A binder for this site on the ATP synthase epsilon chain of Helicobacter pylori has to cover exposed aliphatic and aromatic side chains, spread over strands and loops, while accommodating the acidic groups beside them. Nonpolar surface is favorable to bury, but a carboxylate gives up its water reluctantly unless it finds a partner. All structures and outcomes here come from a structure prediction model, and none is measured experimentally.

Target sequence: MALLKISVVVPEGEVYTGEVKSVVLPGVEGEFGVLYGHSNMITLLQAGVVEIETENQKEHIAINWGYAEVTNERVDILADGAVFIKKGSDDRDDAISRAKKLLEDASSDRLAVSSVLAKIESL

Starting design, a minibinder of 77 residues: SPESAVIRSVKAILAEAFKDEPELAAKFKKALDKYSDRIDANPKLQARLLELAQEVLSGKITADQRGVKFFRAFYEH

Predicted starting complex, target first:
């Protein structure tokens, strides 16, 4: 299986880089998935969680808003703010707290924020 | 703090360029405020943002390219 290259950056620097099996993106019209070979596109992202599947686990990156630039082999996410939540890491609880604040500050849509916050808390 | 002339100019250009997308324009304005100290300290970033704003007004780039290039300017500088 060909791996998809992914980069998540914010103005402060790089939040995540790697090679992954799949990415699920929080598009403004709904979540959508990206695999190797996806057609070229650029799209606006809303407040939500980027879900990536590596070889052995799922990882999560909260974003407040930004853009995804997708090509056949690559996804570049450029966001105003982002928080990587690494499963099993020593700083996971701090990352969850920062992600929740990022998402709470990002949206006036209480229903959308509530759903995303519940997902963050289950990680 | 008083808003710098560069940030004021970029905001004015973005307001015209995104006049039909006011919620998106507001997001870019908030980002400029958030990063104002960094912008004001970095002449290359200032020049790139002004250049990008003119490209947006001239219609040389698509709507989605505008957002990507805005954020990429910070990453590159």
């Amino acid at each position: 299986m060909a791996l998809l290259k992914i980069s998540v950056v914010v103005p402060e620097g790089e939040v995540y880089t790697g090679e992954v099996k799949s990415v699920v993106l929080p598009g403004v019209e709904g979540e959508f998935g990206v695999l190797y070979g996806h057609s070229n596109m650029i799209t606006l992202l809303q407040a939500g969680v980027v879900e990536i599947e590596t070889e052995n686990q799922k990882e999560h990156i909260a974003i407040n808003w930004g853009y995804a630039e997708v090509t056949n082999e690559r996804v570049d996410i450029l966001a105003d703010g982002a928080v990587f939540i690494k499963k099993g890491s020593d700083d996971r609880d701090d990352a969850i707290s920062r992600a929740k604040k990022l998402l709470e500050d990002a949206s006036s849509d209480r229903l959308a924020v509530s759903s995303v916050l519940a997902k963050i808390e289950s990680l | 703090s008083p808003e710098s002339a560069v940030i004021r100019s970029v905001k004015a250009i973005l307001a015209e360029a995104f006049k039909d997308e006011p919620e998106l324009a507001a997001k870019f304005k908030k980002a400029l405020d958030k990063y104002s100290d960094r912008i004001d300290a970095n002449p290359k970033l200032q020049a790139r943002l002004l250049e990008l704003a003119q490209e947006v007004l001239s219609g040389k780039i698509t709507a989605d390219q505008r957002g990507v290039k805005f954020f990429r300017a910070f990453y590159e500088h």

The binder initially meets the target with helices 2 and 4. On helix 2, L24, K27 and F28 cover the target's L44, W65 and Y67, while K34, Y35 and R38 face the loops carrying target P11, E12 and D80. On helix 4, D64 and V68 lie against target I42, and F71 sits among target P11, W65, Y67, L78, A79 and D80. Further along, binder R72 pairs with target E69 and D76, F74 touches target P11, and Y75 touches target V9.

The first variant carries Y35R on helix 2, and its predicted affinity is higher than that of the starting design. The tyrosine rests against target P11 and E12 and hydrogen bonds to the side chain and backbone of D80. Arginine keeps the P11 contact and the backbone bond, and forms salt bridges with E12 and D80. Binder Y75 also gains contact with target G13. The benefit could come from charge pairing or from no longer having to fit a rigid ring between these loops. This becomes the working design.

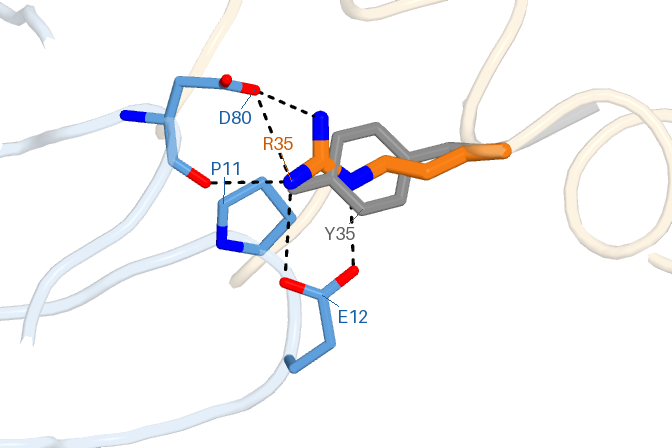
Y35R beside target P11, E12 and D80, with the old side chain in gray, the new one in orange and the target's residues in blue. Throughout, dashed lines are the polar contacts of just the one model drawn; the text goes by what most predictions agree on, which may be fewer bonds.

R38Y, further along helix 2, ranks about level with the working design. The arginine donates a hydrogen bond to the backbone of target P11, whereas tyrosine finds no lasting partner, and binder F28 loses contact with target Y67. That hydrogen bond appears to contribute little, perhaps because water replaces it readily. R38 stays.

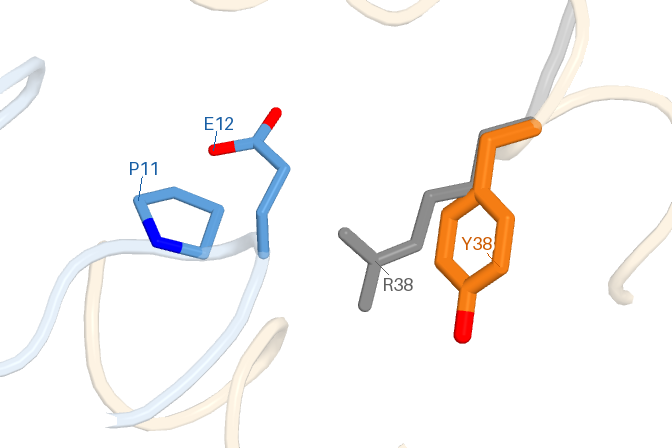
R38Y with target P11 and E12.

With K34N, also on helix 2, predicted affinity is essentially unchanged. Lysine forms a salt bridge with target D80, and the shorter, neutral asparagine makes no consistent contact. Binder R35 already engages D80, which may make the lysine redundant. The mutation is not carried forward.

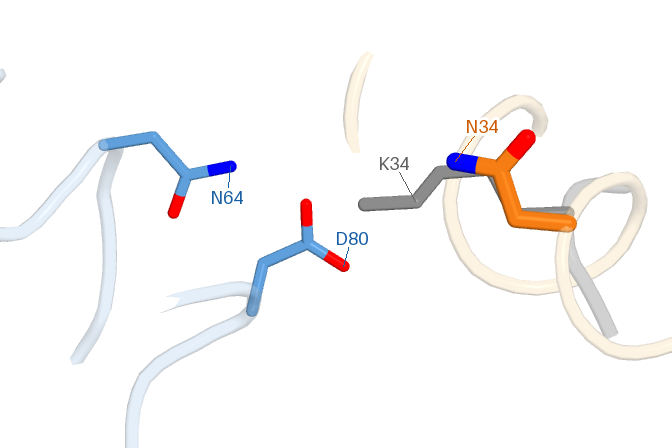
K34N with target N64 and D80.

Combining L24K on helix 2 with F71Q on helix 4 gives a far poorer predicted binder. In the working design, L24 covers target L44 and W65, and F71 lies amid target P11, W65, Y67 and L78 through D80. The variant cannot be placed reliably on the target, so its contacts are unknown. Making both nonpolar side chains polar plausibly removes much of the favorable burial, but the loss cannot be divided between them. Both are discarded.

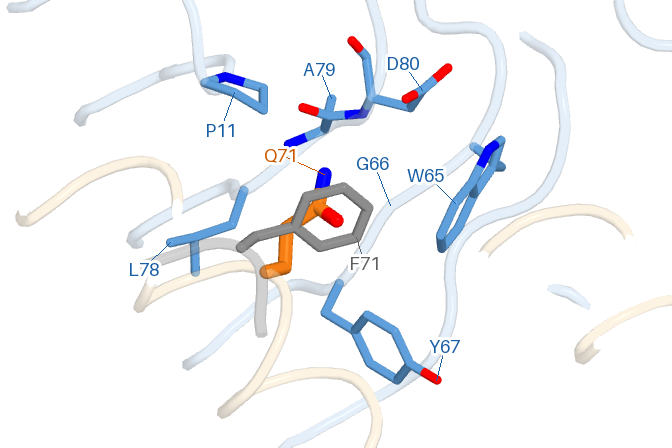
F71Q among target P11, W65, Y67, L78, A79 and D80.

D20N in a binder loop and Y75I on helix 4 together score above the working design. Position 20 has no persistent target contact before or after. At position 75, tyrosine touches target V9 and G13, and isoleucine keeps just V9. A compact aliphatic group may suit that valine, and removing a negative charge may help near an acidic target, though neither effect is isolated. Both mutations join Y35R in the working design.

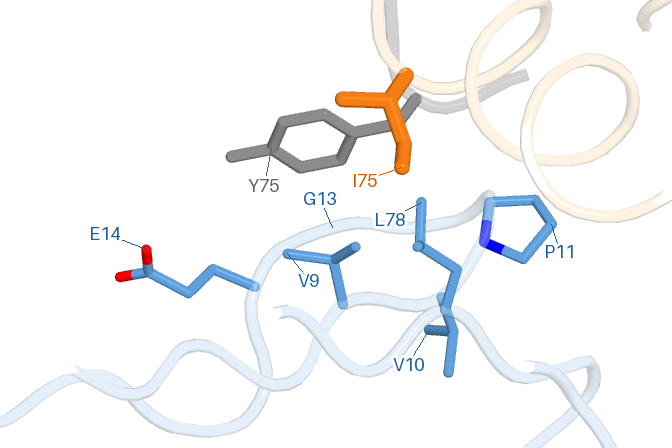
Y75I with target V9, V10, P11, G13, E14 and L78.

Q54K on helix 3 makes no appreciable difference to the ranking. Neither glutamine nor lysine engages the target from here, although binder D64 picks up a contact with target Y67. Added positive charge this far from the interface seems to offer little, and Q54 is retained.

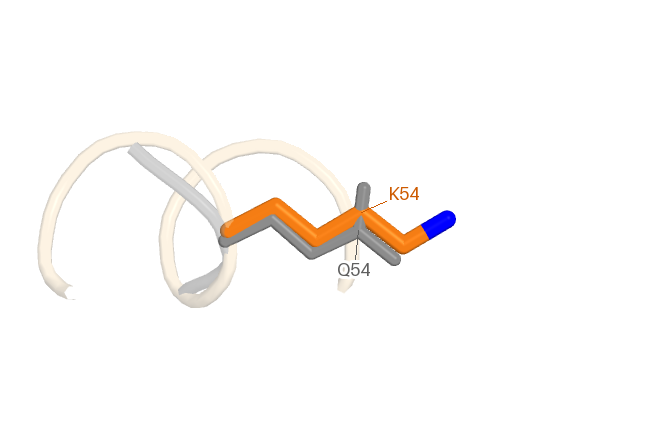
Q54K, with no target residue close enough to be drawn.

When K27T is made on helix 2, predicted affinity is much lower. Both lysine and threonine touch target W65, but in the variant binder L24 no longer does. Lysine's long, flexible run of methylene groups can lie along an indole ring. A short, branched threonine probably covers the ring less well and may disturb the helix around L24. The working design keeps K27.

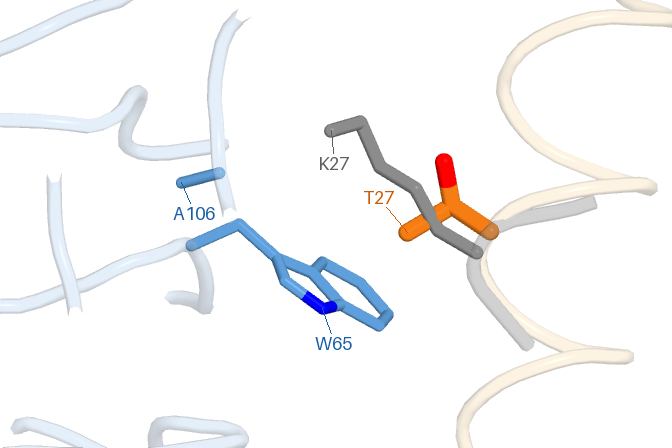
K27T with target W65 and A106.

A variant pairing K30Y on helix 2 with D64W on helix 4 ranks lower. K30 only grazes target D105, and tyrosine there has no stable contact. At position 64, tryptophan meets target I42 as aspartate does, gaining no new partner for its bulk. The cost could be a lost weak attraction to D105 or a poorly accommodated ring, and the contacts do not settle which. Neither mutation is kept.

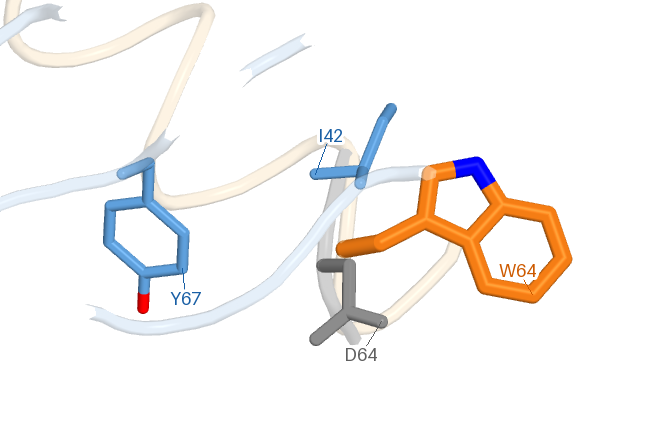
D64W with target I42 and Y67.

With F74I on helix 4, the modelled interface deteriorates. Isoleucine still touches target P11, as phenylalanine does, and binder I75 gains target V10. However, binder F71 loses P11 and binder V68 loses target I42. Aromatic faces stack well against proline, so the branched replacement may fit less snugly and shift how the helix sits. F74 remains.

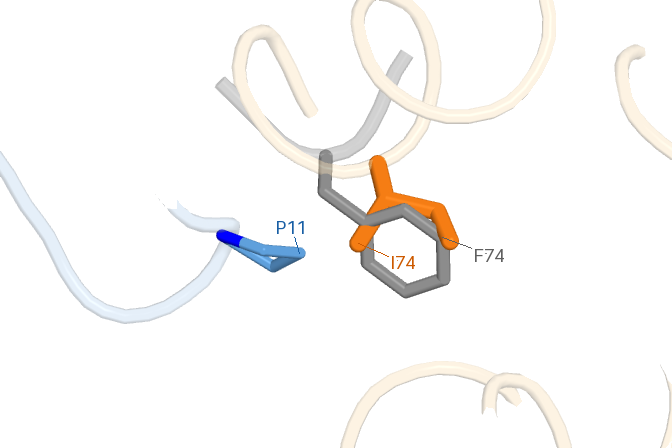
F74I beside target P11.

R72V, on the same helix, scores far below the working design. Arginine forms salt bridges with target E69 and D76 while lying against L78. Valine loses the bridges and only brushes L78, and binder V68 comes away from target I42. This stretch of strand appears to need both reach and positive charge, since a short nonpolar group leaves its carboxylates without a binder partner. The variant is dropped.

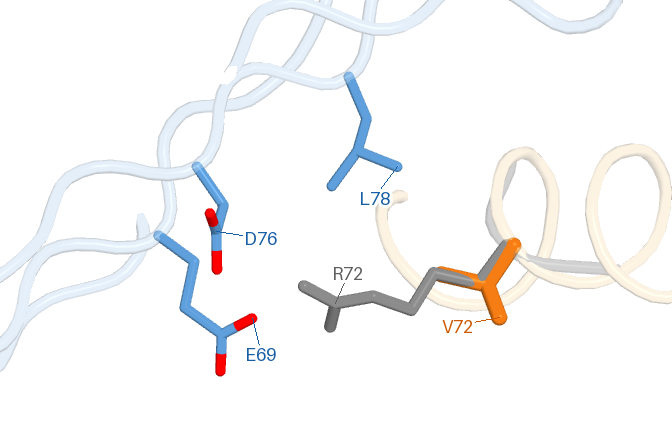
R72V with target E69, D76 and L78.

Introducing K27H and K34H together on helix 2 produces a poorer predicted binder. H27 preserves lysine's contact with target W65, while H34 gives up the salt bridge to target D80. Losing that bridge is tolerated in K34N, which casts suspicion on position 27, where histidine is shorter and stiffer than lysine. This remains an inference, because neither histidine is tested alone. Both lysines stay.

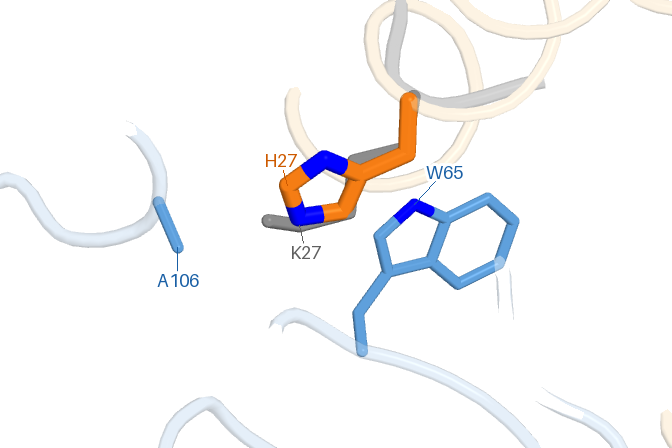
K27H with target W65 and A106.

R66Y on helix 4 ranks higher than the working design. Neither the arginine nor the tyrosine holds a contact with the target, so the interface contacts do not explain the gain. An effect on the binder's own helix packing is possible. Y66 enters the working design alongside N20, R35 and I75.

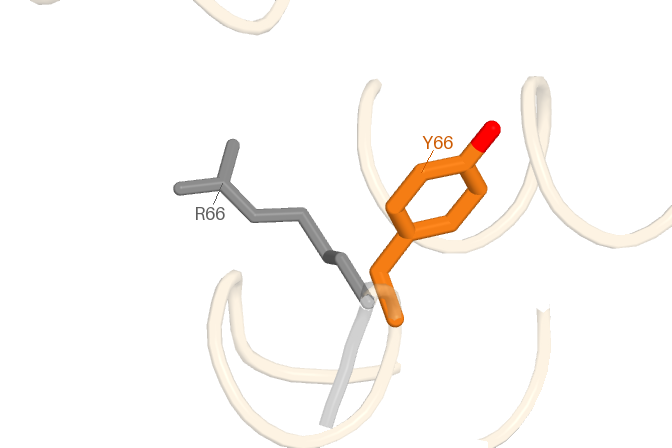
R66Y, with no target residue near enough to be shown.

A63S on helix 4 leaves predicted affinity about where it is. Alanine and serine both just skim target Y67, and neighboring binder D64 gains contact with that ring. Either small side chain seems acceptable at this edge of the site. The working design retains A63.

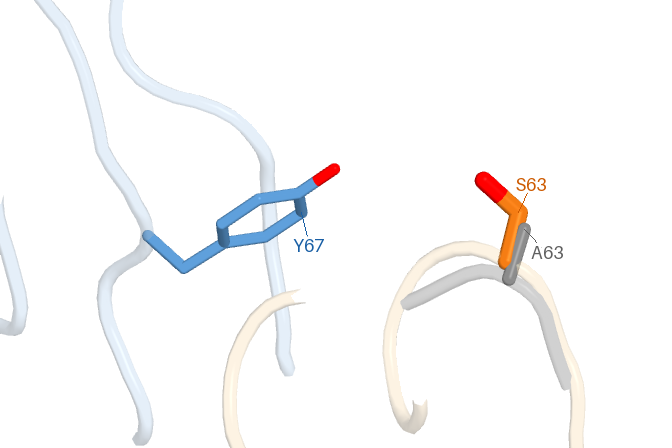
A63S near target Y67.

At the adjacent position, D64V scores on a par with the working design. Aspartate touches target I42, and valine touches both I42 and Y67, but binder V68 loses its own contact with I42. The more hydrophobic side chain may simply redistribute the packing over this patch. It is not adopted.

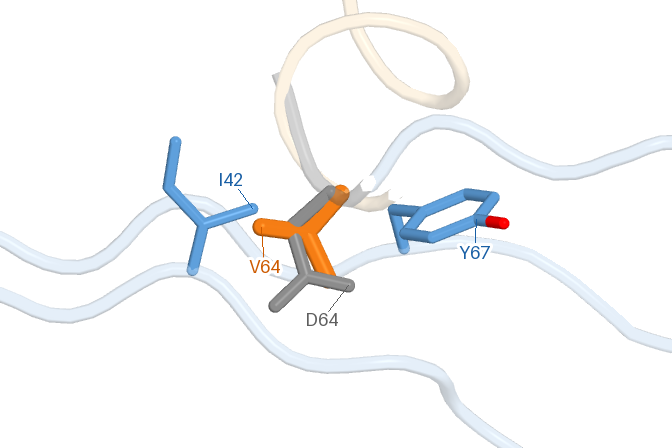
D64V with target I42 and Y67.

With R35L on helix 2 and G67Y on helix 4, the modelled interface deteriorates sharply. Leucine keeps target P11 but loses arginine's polar links to E12 and D80. Binder G67 scarcely reaches target Y67, whereas the new tyrosine presses against target L44, W65, G66 and Y67 and hydrogen bonds to the G66 backbone. Binder K34 gains links to target E12 and the D80 backbone, and F71 gains target G66. Meanwhile, binder L24, F28 and D64 lose target L44, Y67 and I42, respectively. The added ring may wedge apart surfaces that already fit, although this variant alone cannot assign the loss to either mutation. Both are set aside.

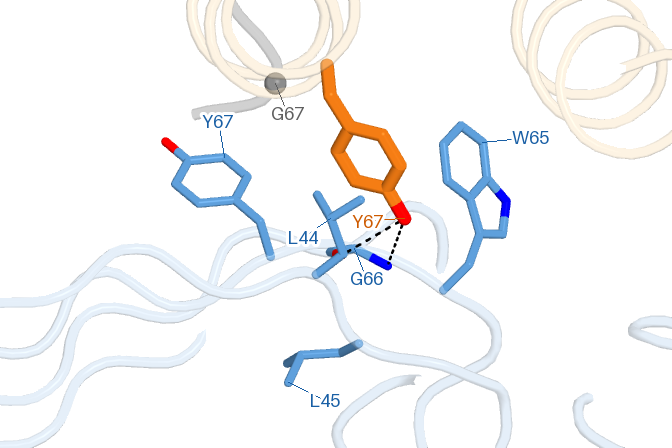
Binder G67Y with target L44, L45, W65, G66 and Y67.

F71K on helix 4 ranks far lower. Lysine still reaches target W65, L78, A79 and D80, but lacks the phenyl ring's contacts with P11 and Y67. Binder L24 also loses target L44, and V68 loses target E69. A narrow chain probably fills this space poorly, and burying its charge may cost more than the nearby D80 can repay. F71 is kept.

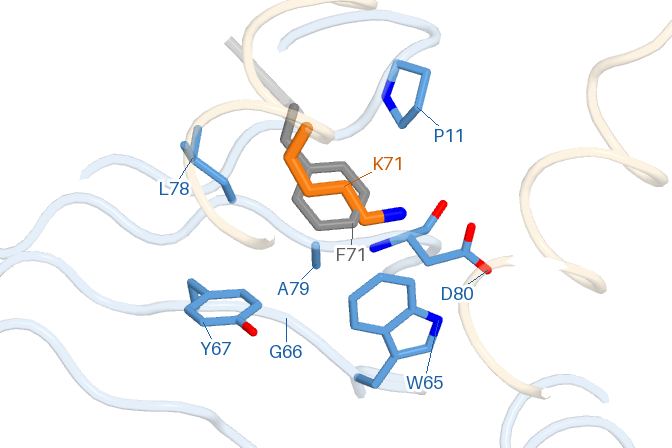
F71K among target P11, W65, Y67, L78, A79 and D80.

Trimming a helix 4 side chain with I75V gives a comparable predicted binder. In the current working design isoleucine touches target V9 and P11, and valine touches only V9. A small branched group against V9 appears sufficient. With no clear gain, I75 stays.

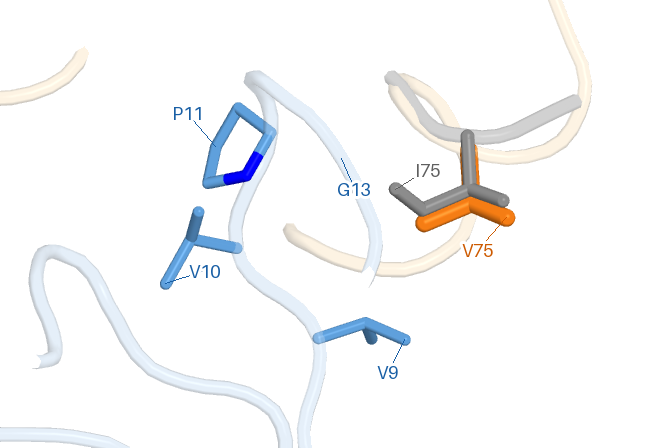
I75V with target V9, V10, P11 and G13.

For R38F on helix 2, the ranking holds steady. The arginine's hydrogen bond to the backbone of target P11 disappears, and phenylalanine establishes nothing in its place. This agrees with R38Y in suggesting that the bond is dispensable and that a ring finds little to cover here. The working design is unchanged.

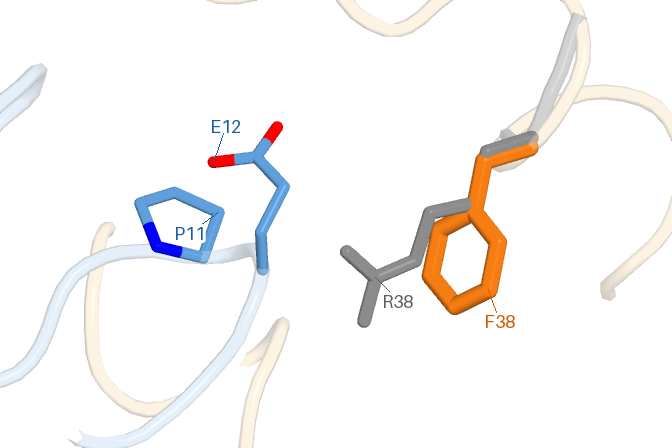
R38F with target P11 and E12.

R35L on its own scores about the same as the working design. Leucine retains the contact with target P11 but gives up the salt bridges to E12 and D80 and the hydrogen bond to the D80 backbone. Binder K34 now bonds to that backbone and may compensate. The salt bridges from position 35 therefore seem optional, and the earlier gain from Y35R may owe something to removing the tyrosine. The result also points to G67Y as the main liability in the variant that combines it with R35L. R35 is retained.

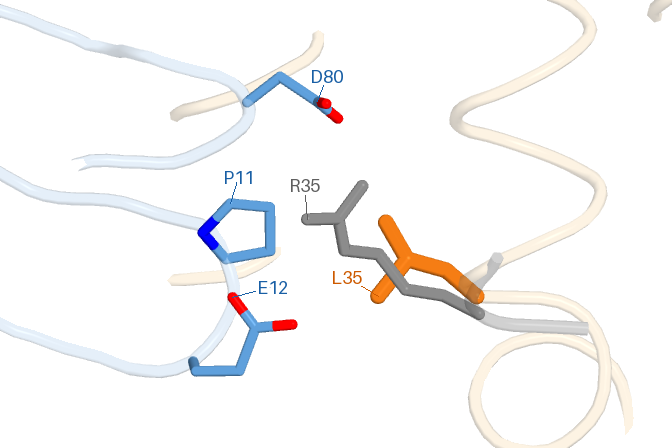
R35L with target P11, E12 and D80.

The best design overall carries D20N, Y35R, R66Y and Y75I. It ranks far higher than the starting design, and its interface is predicted with confidence.

Final sequence: SPESAVIRSVKAILAEAFKNEPELAAKFKKALDKRSDRIDANPKLQARLLELAQEVLSGKITADQYGVKFFRAFIEH

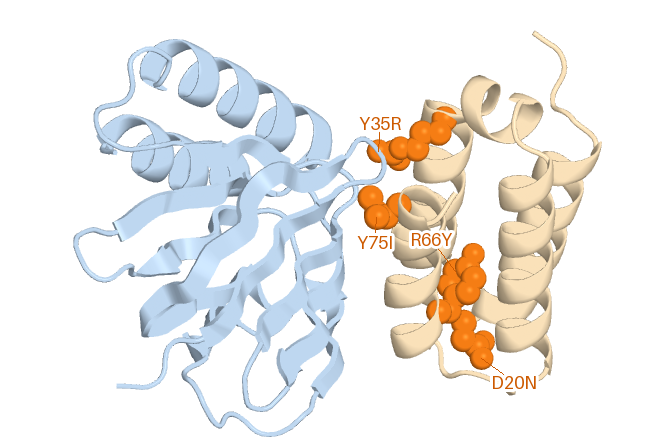
The whole final complex, with the target in pale blue, the binder in pale orange and the side chains that differ from the start as orange spheres.

Against this target, the predictions favor an aromatic ring at binder position 71, seated among target P11, W65, Y67 and L78, and a long cationic side chain at 72 to meet target E69 and D76. They also favor lysine's long chain at 27 against target W65, and phenylalanine over isoleucine at 74 against target P11. Binder L24, F28 and V68 complete the modelled nonpolar surface, though none is tested alone. Position 35 accepts arginine or leucine, and 75 accepts isoleucine or valine. Tyrosine is preferred at 66 for reasons the contacts do not reveal, while 34, 38, 54, 63 and 64 tolerate the single mutations tried.

The predictions argue against placing a charge at binder position 71, putting short branched residues at 27 or 72, or crowding the interface with a large ring in place of binder G67. Extra contacts do not reliably raise predicted affinity, particularly when they come at the expense of the existing packing over the target's nonpolar patch.